# Tuning an antibody against a DUF2750 protein, swap by swap

The target is a DUF2750 domain-containing protein from Aeromonadales, possibly just one domain of it: MSDSHQQDYQRFLDEVTANHVMWGVRFGEEWVVCDSSEFEDTEVMPVWSTEAEAKAQCIDEWAEYIPFEISLAEFLEVWVEDMSEDGVRIGPNWDEDLDGVELDVLELVKALA

The starting binder is an antibody Fv, with a heavy and a light variable domain: VH: QVQLQQPGTDLVKPGASVKLSCKASGYTYPNYFIHWVKQRPGQGLEWIGNIWTLVDITNQNEKFKNKATLTVDKSSSTAYMHLSSLTSEDSAVYYCAILRPRYDYWGQGTTLTVSS VL: DIVMTQSQKFMSTSVGDRVSVTCKASQNVNNYVAWYQQKPGQSPKALIYSASTRASGVPDRFTGSGSGTDFTLTISDVQSEDLTEYFCEQLYNLIYTFGGGTKLEIK

Backbone model:
Amino acid sequence: MSDSHQQDYQRFLDEVTANHVMWGVRFGEEWVVCDSSEFEDTEVMPVWSTEAEAKAQCIDEWAEYIPFEISLAEFLEVWVEDMSEDGVRIGPNWDEDLDGVELDVLELVKALA
Amino acid sequence: QVQLQQPGTDLVKPGASVKLSCKASGYTYPNYFIHWVKQRPGQGLEWIGNIWTLVDITNQNEKFKNKATLTVDKSSSTAYMHLSSLTSEDSAVYYCAILRPRYDYWGQGTTLTVSS
Amino acid sequence: DIVMTQSQKFMSTSVGDRVSVTCKASQNVNNYVAWYQQKPGQSPKALIYSASTRASGVPDRFTGSGSGTDFTLTISDVQSEDLTEYFCEQLYNLIYTFGGGTKLEIK
């Protein structure tokens, strides 16, 4: 039986590879990050393969946040290094409850290759 | 402080091949791109391609698909560009670079002269 | 490939002037445009990233603007050292391209 979160992760890989963009959620200069479910004192940045999914998260206390595009080139050349230095993990295509696959950013980079 | 070291000049004969080097120092993160840029005398910048150091995957301008081959030796932090079947059209300065949104690092360029 | 067009190869200006260098992309590149300065005999140096963000150490007289397909580098209060060549570049996809360059010359 397949995990729906694993299917969401595979869809993220497929769509980012095809479209060369991903989306975070941002207010001003502050990006949304969440606490890791796997590690203490560790943050996870959720990202989505579509603007619509990122926008769906902009409700309740994040109603003033907006979806914000990150190109695949910028992600690979800048974000990966910055997140790795800060120990921030990545959460691709999390659902409405902010549940999904969480992984090291270098593992995501290898999967996108 | 990051430095990209390139040899200053190289002189080669038409029809030969050459392997240009770009040694990175001060940059230890394993995931970055080394870009290669051509500039003929008095002309603009022409992007040749890059190599993704983590997985040795390249992206190249179609114009250079059969001219340039990009590689990296991680143990020496040195990127290489192999240019084949040289003609006078290949006489140029060749830069290597790391291109970040807020910072860029460029080598000083290698002046390649293809002359009989 | 995404073509970046700098329609003016040369522009005349004077020290103290305000000058704008333009760049047009053949398709939407959002804000993924950088501007580079190159002085004779030197390597290029980034001035602007992300269409409008000034690179570290770049004087305030350099400003970038635009999004989508039309981009502008503006130099206010031109200094003599600014009379050199400028290139735009798109970084939207993994196949990067430069504009043809614009050289600022003394009037």

The site centers on the target's helical stretch from A73 to S84, where greasy L76, V78 and V80 alternate with acidic E74, E77, E81 and D82. The heavy chain's CDR-H1 and CDR-H3 loops lie along this stretch, while CDR-H2 covers V109, K110 and A113 near the target's C-terminus. The light chain reaches A73, E74, E77 and a neighboring strand carrying E69 and S71.

Binder residues are marked heavy or light and numbered sequentially along each chain, and unmarked residues belong to the target. Every structure and outcome here is computed, and none has been measured. Each variant is compared with the best design so far, initially the starting antibody.

## 1. What does heavy F33H do?

Heavy F33H is predicted to destabilize the complex strongly. The original phenylalanine, in CDR-H1, rests against L76 and E77. Histidine keeps a flat ring but is smaller and more polar, probably a poorer partner for a leucine. The variant cannot be placed reliably on the target, so its contacts are unknown.

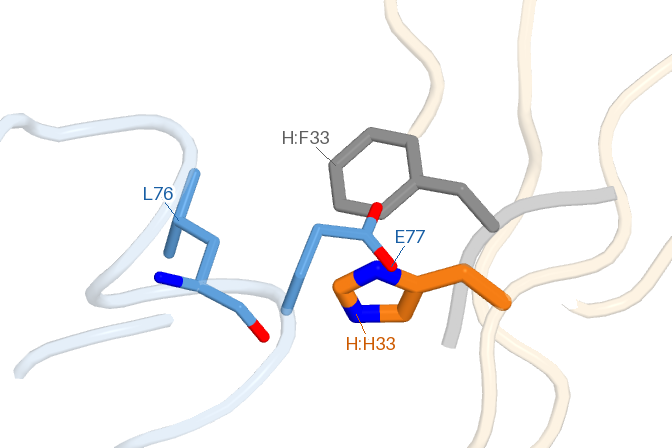
Heavy F33H beside L76 and E77, with the old side chain in gray, the new one in orange and the target's residues in blue. Only one of the repeated predictions is pictured each time, with dashes for its possible hydrogen bonds; the description keeps to bonds found in a majority of the models.

## 2. How does heavy F33V fare?

This swap is computed to be highly unfavorable, again with no trustworthy binding geometry. Valine is hydrophobic, but it is short and branches close to the backbone. It likely cannot span L76 and E77 as the ring does, which suggests that greasiness alone is not enough.

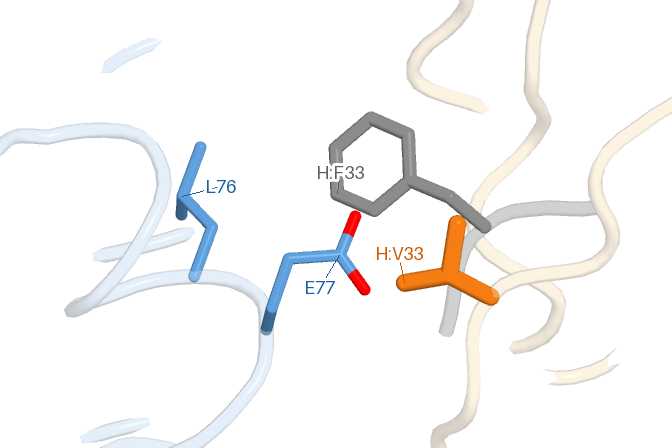
Heavy F33V with target residues L76 and E77.

## 3. What happens with heavy H35P?

The proline is predicted to destabilize the complex. Heavy H35, at the end of CDR-H1, forms a hydrogen bond with E77. Proline cannot donate that bond and may also distort the backbone. The modelled arrangement is too uncertain to separate these explanations.

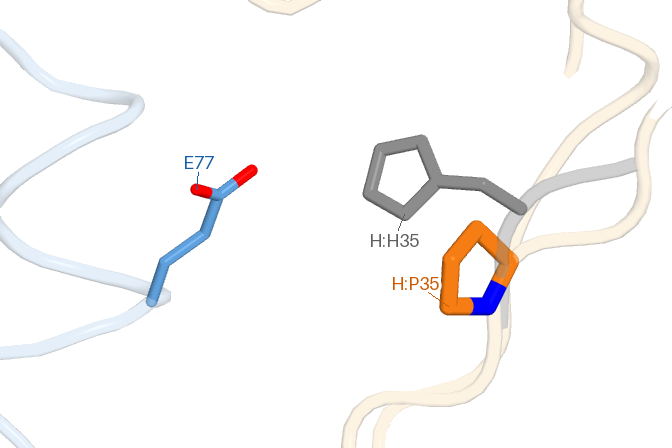
Heavy H35P with target residue E77.

## 4. What about light L91H?

Light L91H is computed to be unfavorable, and leaves the binding geometry unresolved. This CDR-L3 leucine only grazes S71 and A73, so direct contacts do not explain the loss. It may help support the surrounding loops in a way that polar histidine cannot.

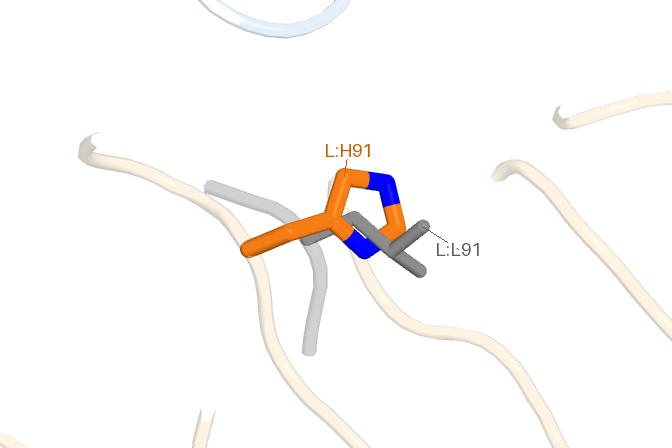
Light L91H, with no target residue close enough to be drawn.

## 5. How does heavy F33R compare?

Arginine here is predicted to destabilize the complex severely, and no dependable placement emerges. A positive charge might seem a natural match for E77, but the phenylalanine also covers L76. Since histidine, valine and arginine all fall far short, the position appears to need a large, nonpolar ring.

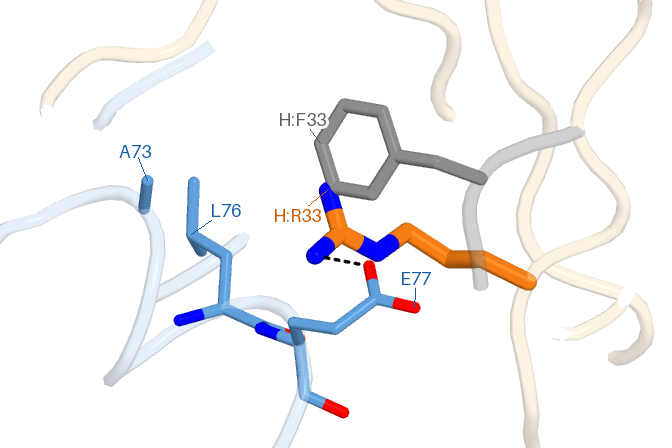
Heavy F33R with target residues A73, L76 and E77.

## 6. What comes of light Y96S?

The swap is computed to be unfavorable. Light Y96, in CDR-L3, leans on A73 and forms a hydrogen bond with E77. Serine keeps a hydroxyl but loses the ring and its reach, plausibly leaving a gap. Its own contacts cannot be read with confidence.

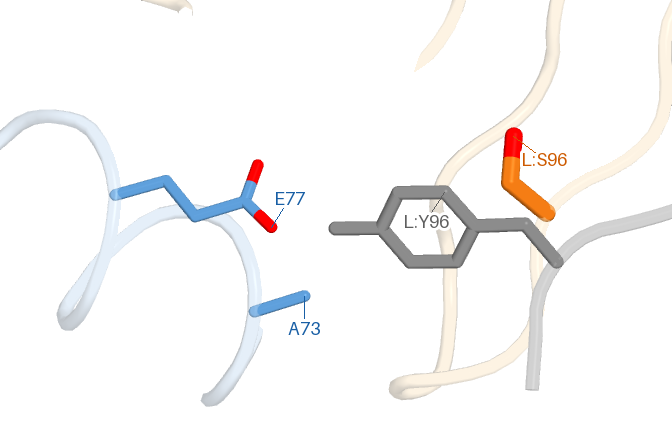
Light Y96S with target residues A73 and E77.

## 7. What does light Y92W change?

Light Y92W is predicted to leave stability about the same. The CDR-L3 tyrosine skims E69 and S71, whereas tryptophan brushes N19, H20, V21 and A73. The larger ring seems to trade one glancing fit for another. The starting antibody remains the best design so far.

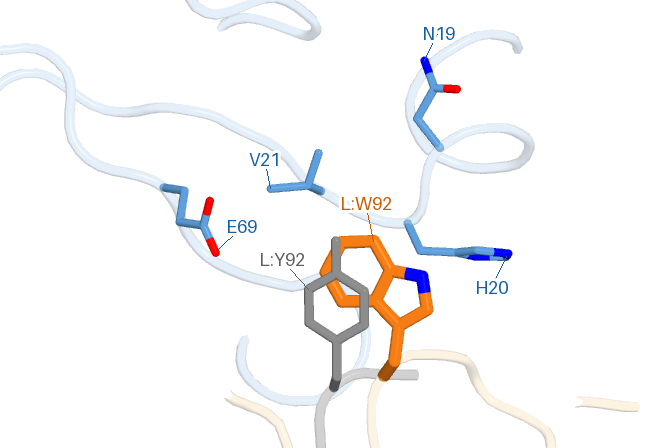
Light Y92W with target residues N19, H20, V21 and E69.

## 8. How does light N31R play out?

This swap is predicted to stabilize the complex strongly. The CDR-L1 asparagine has no lasting contact with the target. Arginine lies against F68, donates a hydrogen bond to the backbone of E69 and forms a salt bridge with E74, although light Y96 loses touch with A73.

The gain probably comes from putting an idle position to work, with a side chain long enough to engage both the strand and the acidic helix. Light N31R is carried forward.

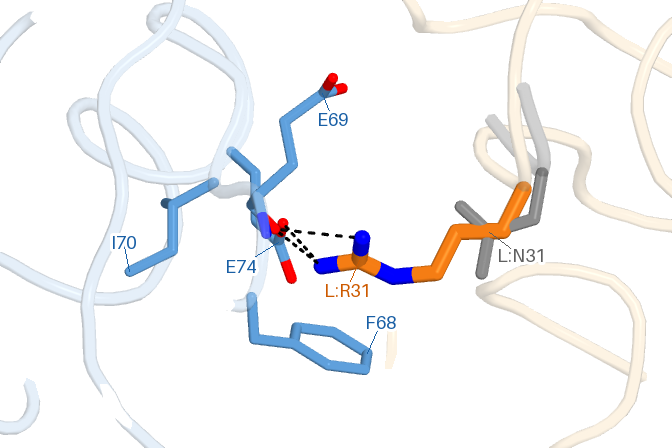
Light N31R with target residues F68, E69, I70 and E74.

## 9. What is the effect of heavy L54Y?

Heavy L54Y is computed to be favorable. The CDR-H2 leucine sits against V109 and K110, while tyrosine covers L106 and K110 and forms a hydrogen bond with the lysine. A broad ring with a polar tip plausibly suits this partly greasy, partly charged helix surface.

Other contacts shift too. Light Y32 gains a hydrogen bond to E74, for example, while heavy W52 and heavy V55 slip off A113. The tyrosine stays, joining light N31R in the best design so far.

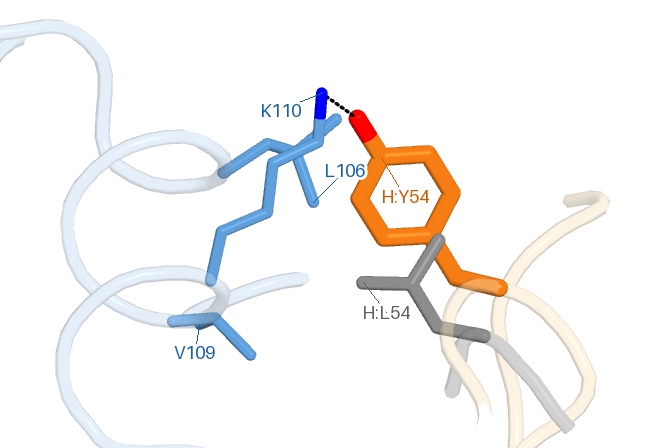
Heavy L54Y with target residues L106, V109 and K110.

## 10. Where does light Y96F lead?

The swap is computed to be roughly neutral and is not kept. Tyrosine, back in contact with A73 in the current design, also bonds to E77. Phenylalanine keeps the A73 contact but has no hydroxyl for the bond. Elsewhere, light Y92 settles against E69 and heavy R102 loses a salt bridge with D82. Taken with the serine variant, this suggests that the ring matters more than the hydroxyl.

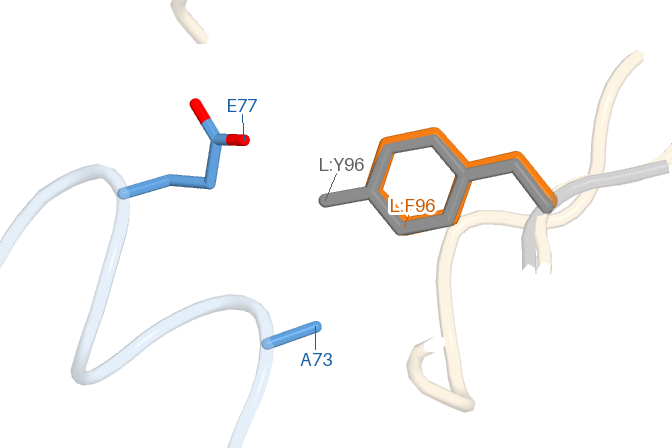
Light Y96F with target residues A73 and E77.

## 11. How does heavy Y29K turn out?

Heavy Y29K is predicted to destabilize the complex. The CDR-H1 tyrosine lies over E81 and S84, with a hydrogen bond to the serine. Lysine stays against E81 and forms a salt bridge with E85, but gives up S84. Nearby, heavy Y27 loses its hold on E81, while heavy N31 gains a backbone hydrogen bond to it. The new charge pair apparently cannot repay the loss of a well-seated ring.

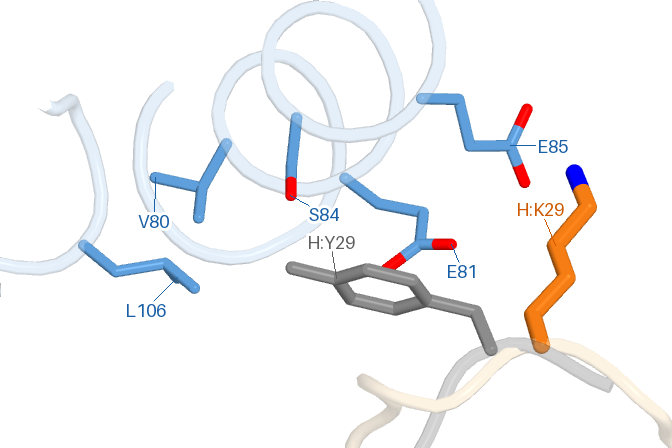
Heavy Y29K with target residues V80, E81, S84, E85 and L106.

## 12. What follows from heavy P101R?

The arginine is predicted to stabilize the complex. Proline, in CDR-H3, touches V78. Arginine preserves that contact, extends along E77 and forms a salt bridge with it, so it likely helps by adding a complementary charge without giving up packing.

Around it, heavy Y29 reaches L106 and heavy W52 regains A113, while heavy R102 lets go of D82 and light Y32 loses its bond to E74. Heavy P101R becomes part of the best design so far.

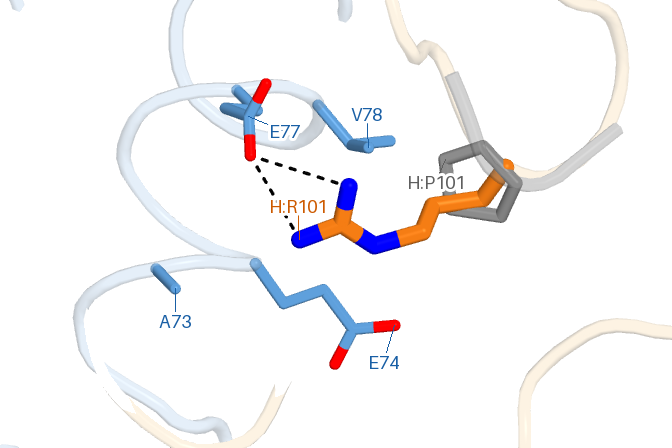
Heavy P101R with target residues A73, E74, E77 and V78.

## 13. What does light Y96F do alongside heavy R101?

Once again, the swap is computed to make little difference, and tyrosine stays. Phenylalanine holds on to A73 but loses both the packing and the hydrogen bond with E77, while heavy R100 picks up a bond to the backbone of V78. The hydroxyl looks dispensable in both backgrounds.

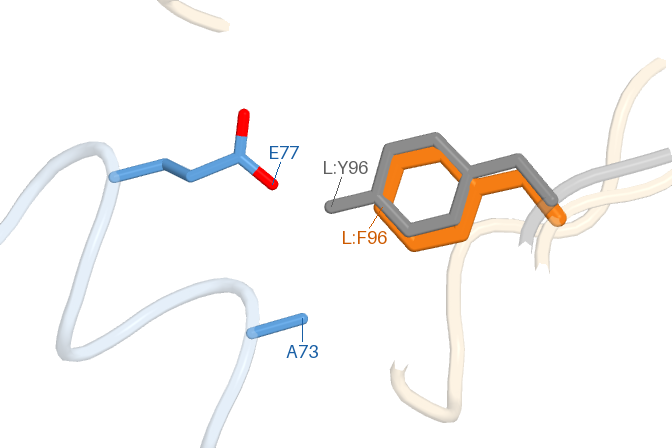
Light Y96F in the heavy R101 background, with target residues A73 and E77.

## 14. What happens with heavy L99I?

Predicted stability is essentially unchanged, so the swap is not adopted. Leucine and isoleucine both make only fleeting contact with E77 from this CDR-H3 position, and heavy R101 shifts its packing from E77 to E74. Moving a branch on a side chain so loosely engaged seems to matter little.

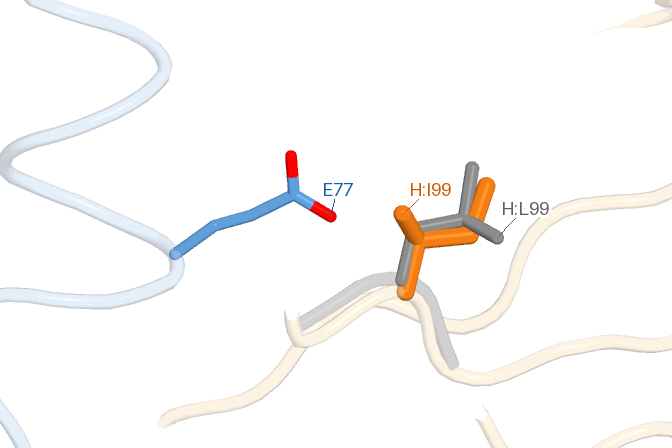
Heavy L99I with target residue E77.

## 15. How does heavy Y54W fare?

Tryptophan is computed to be unfavorable, and tyrosine is retained. In the current design, tyrosine spans L106, V109 and K110, whereas tryptophan misses V109. Heavy Y29 also loses its contacts with V80 and L106, although heavy W52 gains V80 and both heavy R101 and light Y32 engage E74. The bulkier ring may unsettle its neighbors, making tyrosine a better fit than either leucine or tryptophan.

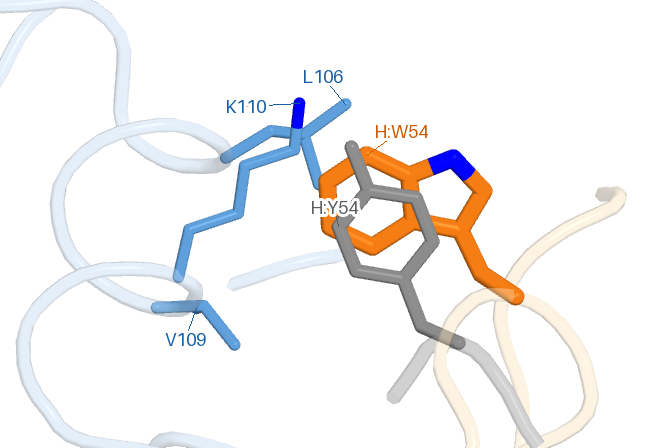
Heavy Y54W with target residues L106, V109 and K110.

## What does this target want from a binder?

The best design overall carries light N31R + heavy L54Y + heavy P101R: VH: QVQLQQPGTDLVKPGASVKLSCKASGYTYPNYFIHWVKQRPGQGLEWIGNIWTYVDITNQNEKFKNKATLTVDKSSSTAYMHLSSLTSEDSAVYYCAILRRRYDYWGQGTTLTVSS VL: DIVMTQSQKFMSTSVGDRVSVTCKASQNVNRYVAWYQQKPGQSPKALIYSASTRASGVPDRFTGSGSGTDFTLTISDVQSEDLTEYFCEQLYNLIYTFGGGTKLEIK

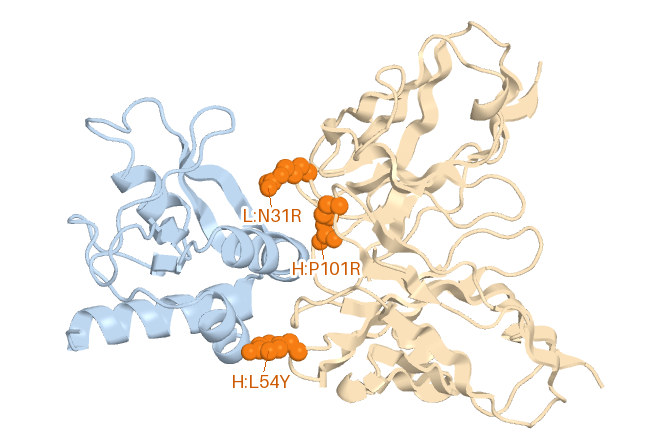
The whole final complex, with the target in pale blue, the binder in pale orange and the side chains that differ from the start as orange spheres.

This design is predicted to form a far more stable complex than the starting antibody, with a confidently modelled interface.

The predictions favor an aromatic core: phenylalanine at heavy 33 over L76 and E77, tyrosine at heavy 29 along V80, E81 and S84, and tyrosine or phenylalanine at light 96 against A73. Tyrosine is also preferred at heavy 54, on L106, V109 and K110. Heavy H35 bonds to E77, while heavy W52 and heavy R100, neither of them varied, cover the hydrophobic patch and pair with E81 and D82, respectively.

They also favor arginine where it reaches an acid while adding or preserving packing, as light R31 does at E74 and heavy R101 at E77. They argue against trading the rings at heavy 29 or heavy 33 for a positive charge, shrinking heavy 33 or light 96, and enlarging heavy 54 to tryptophan. Proline at heavy 35 and histidine at light 91 are likewise disfavored.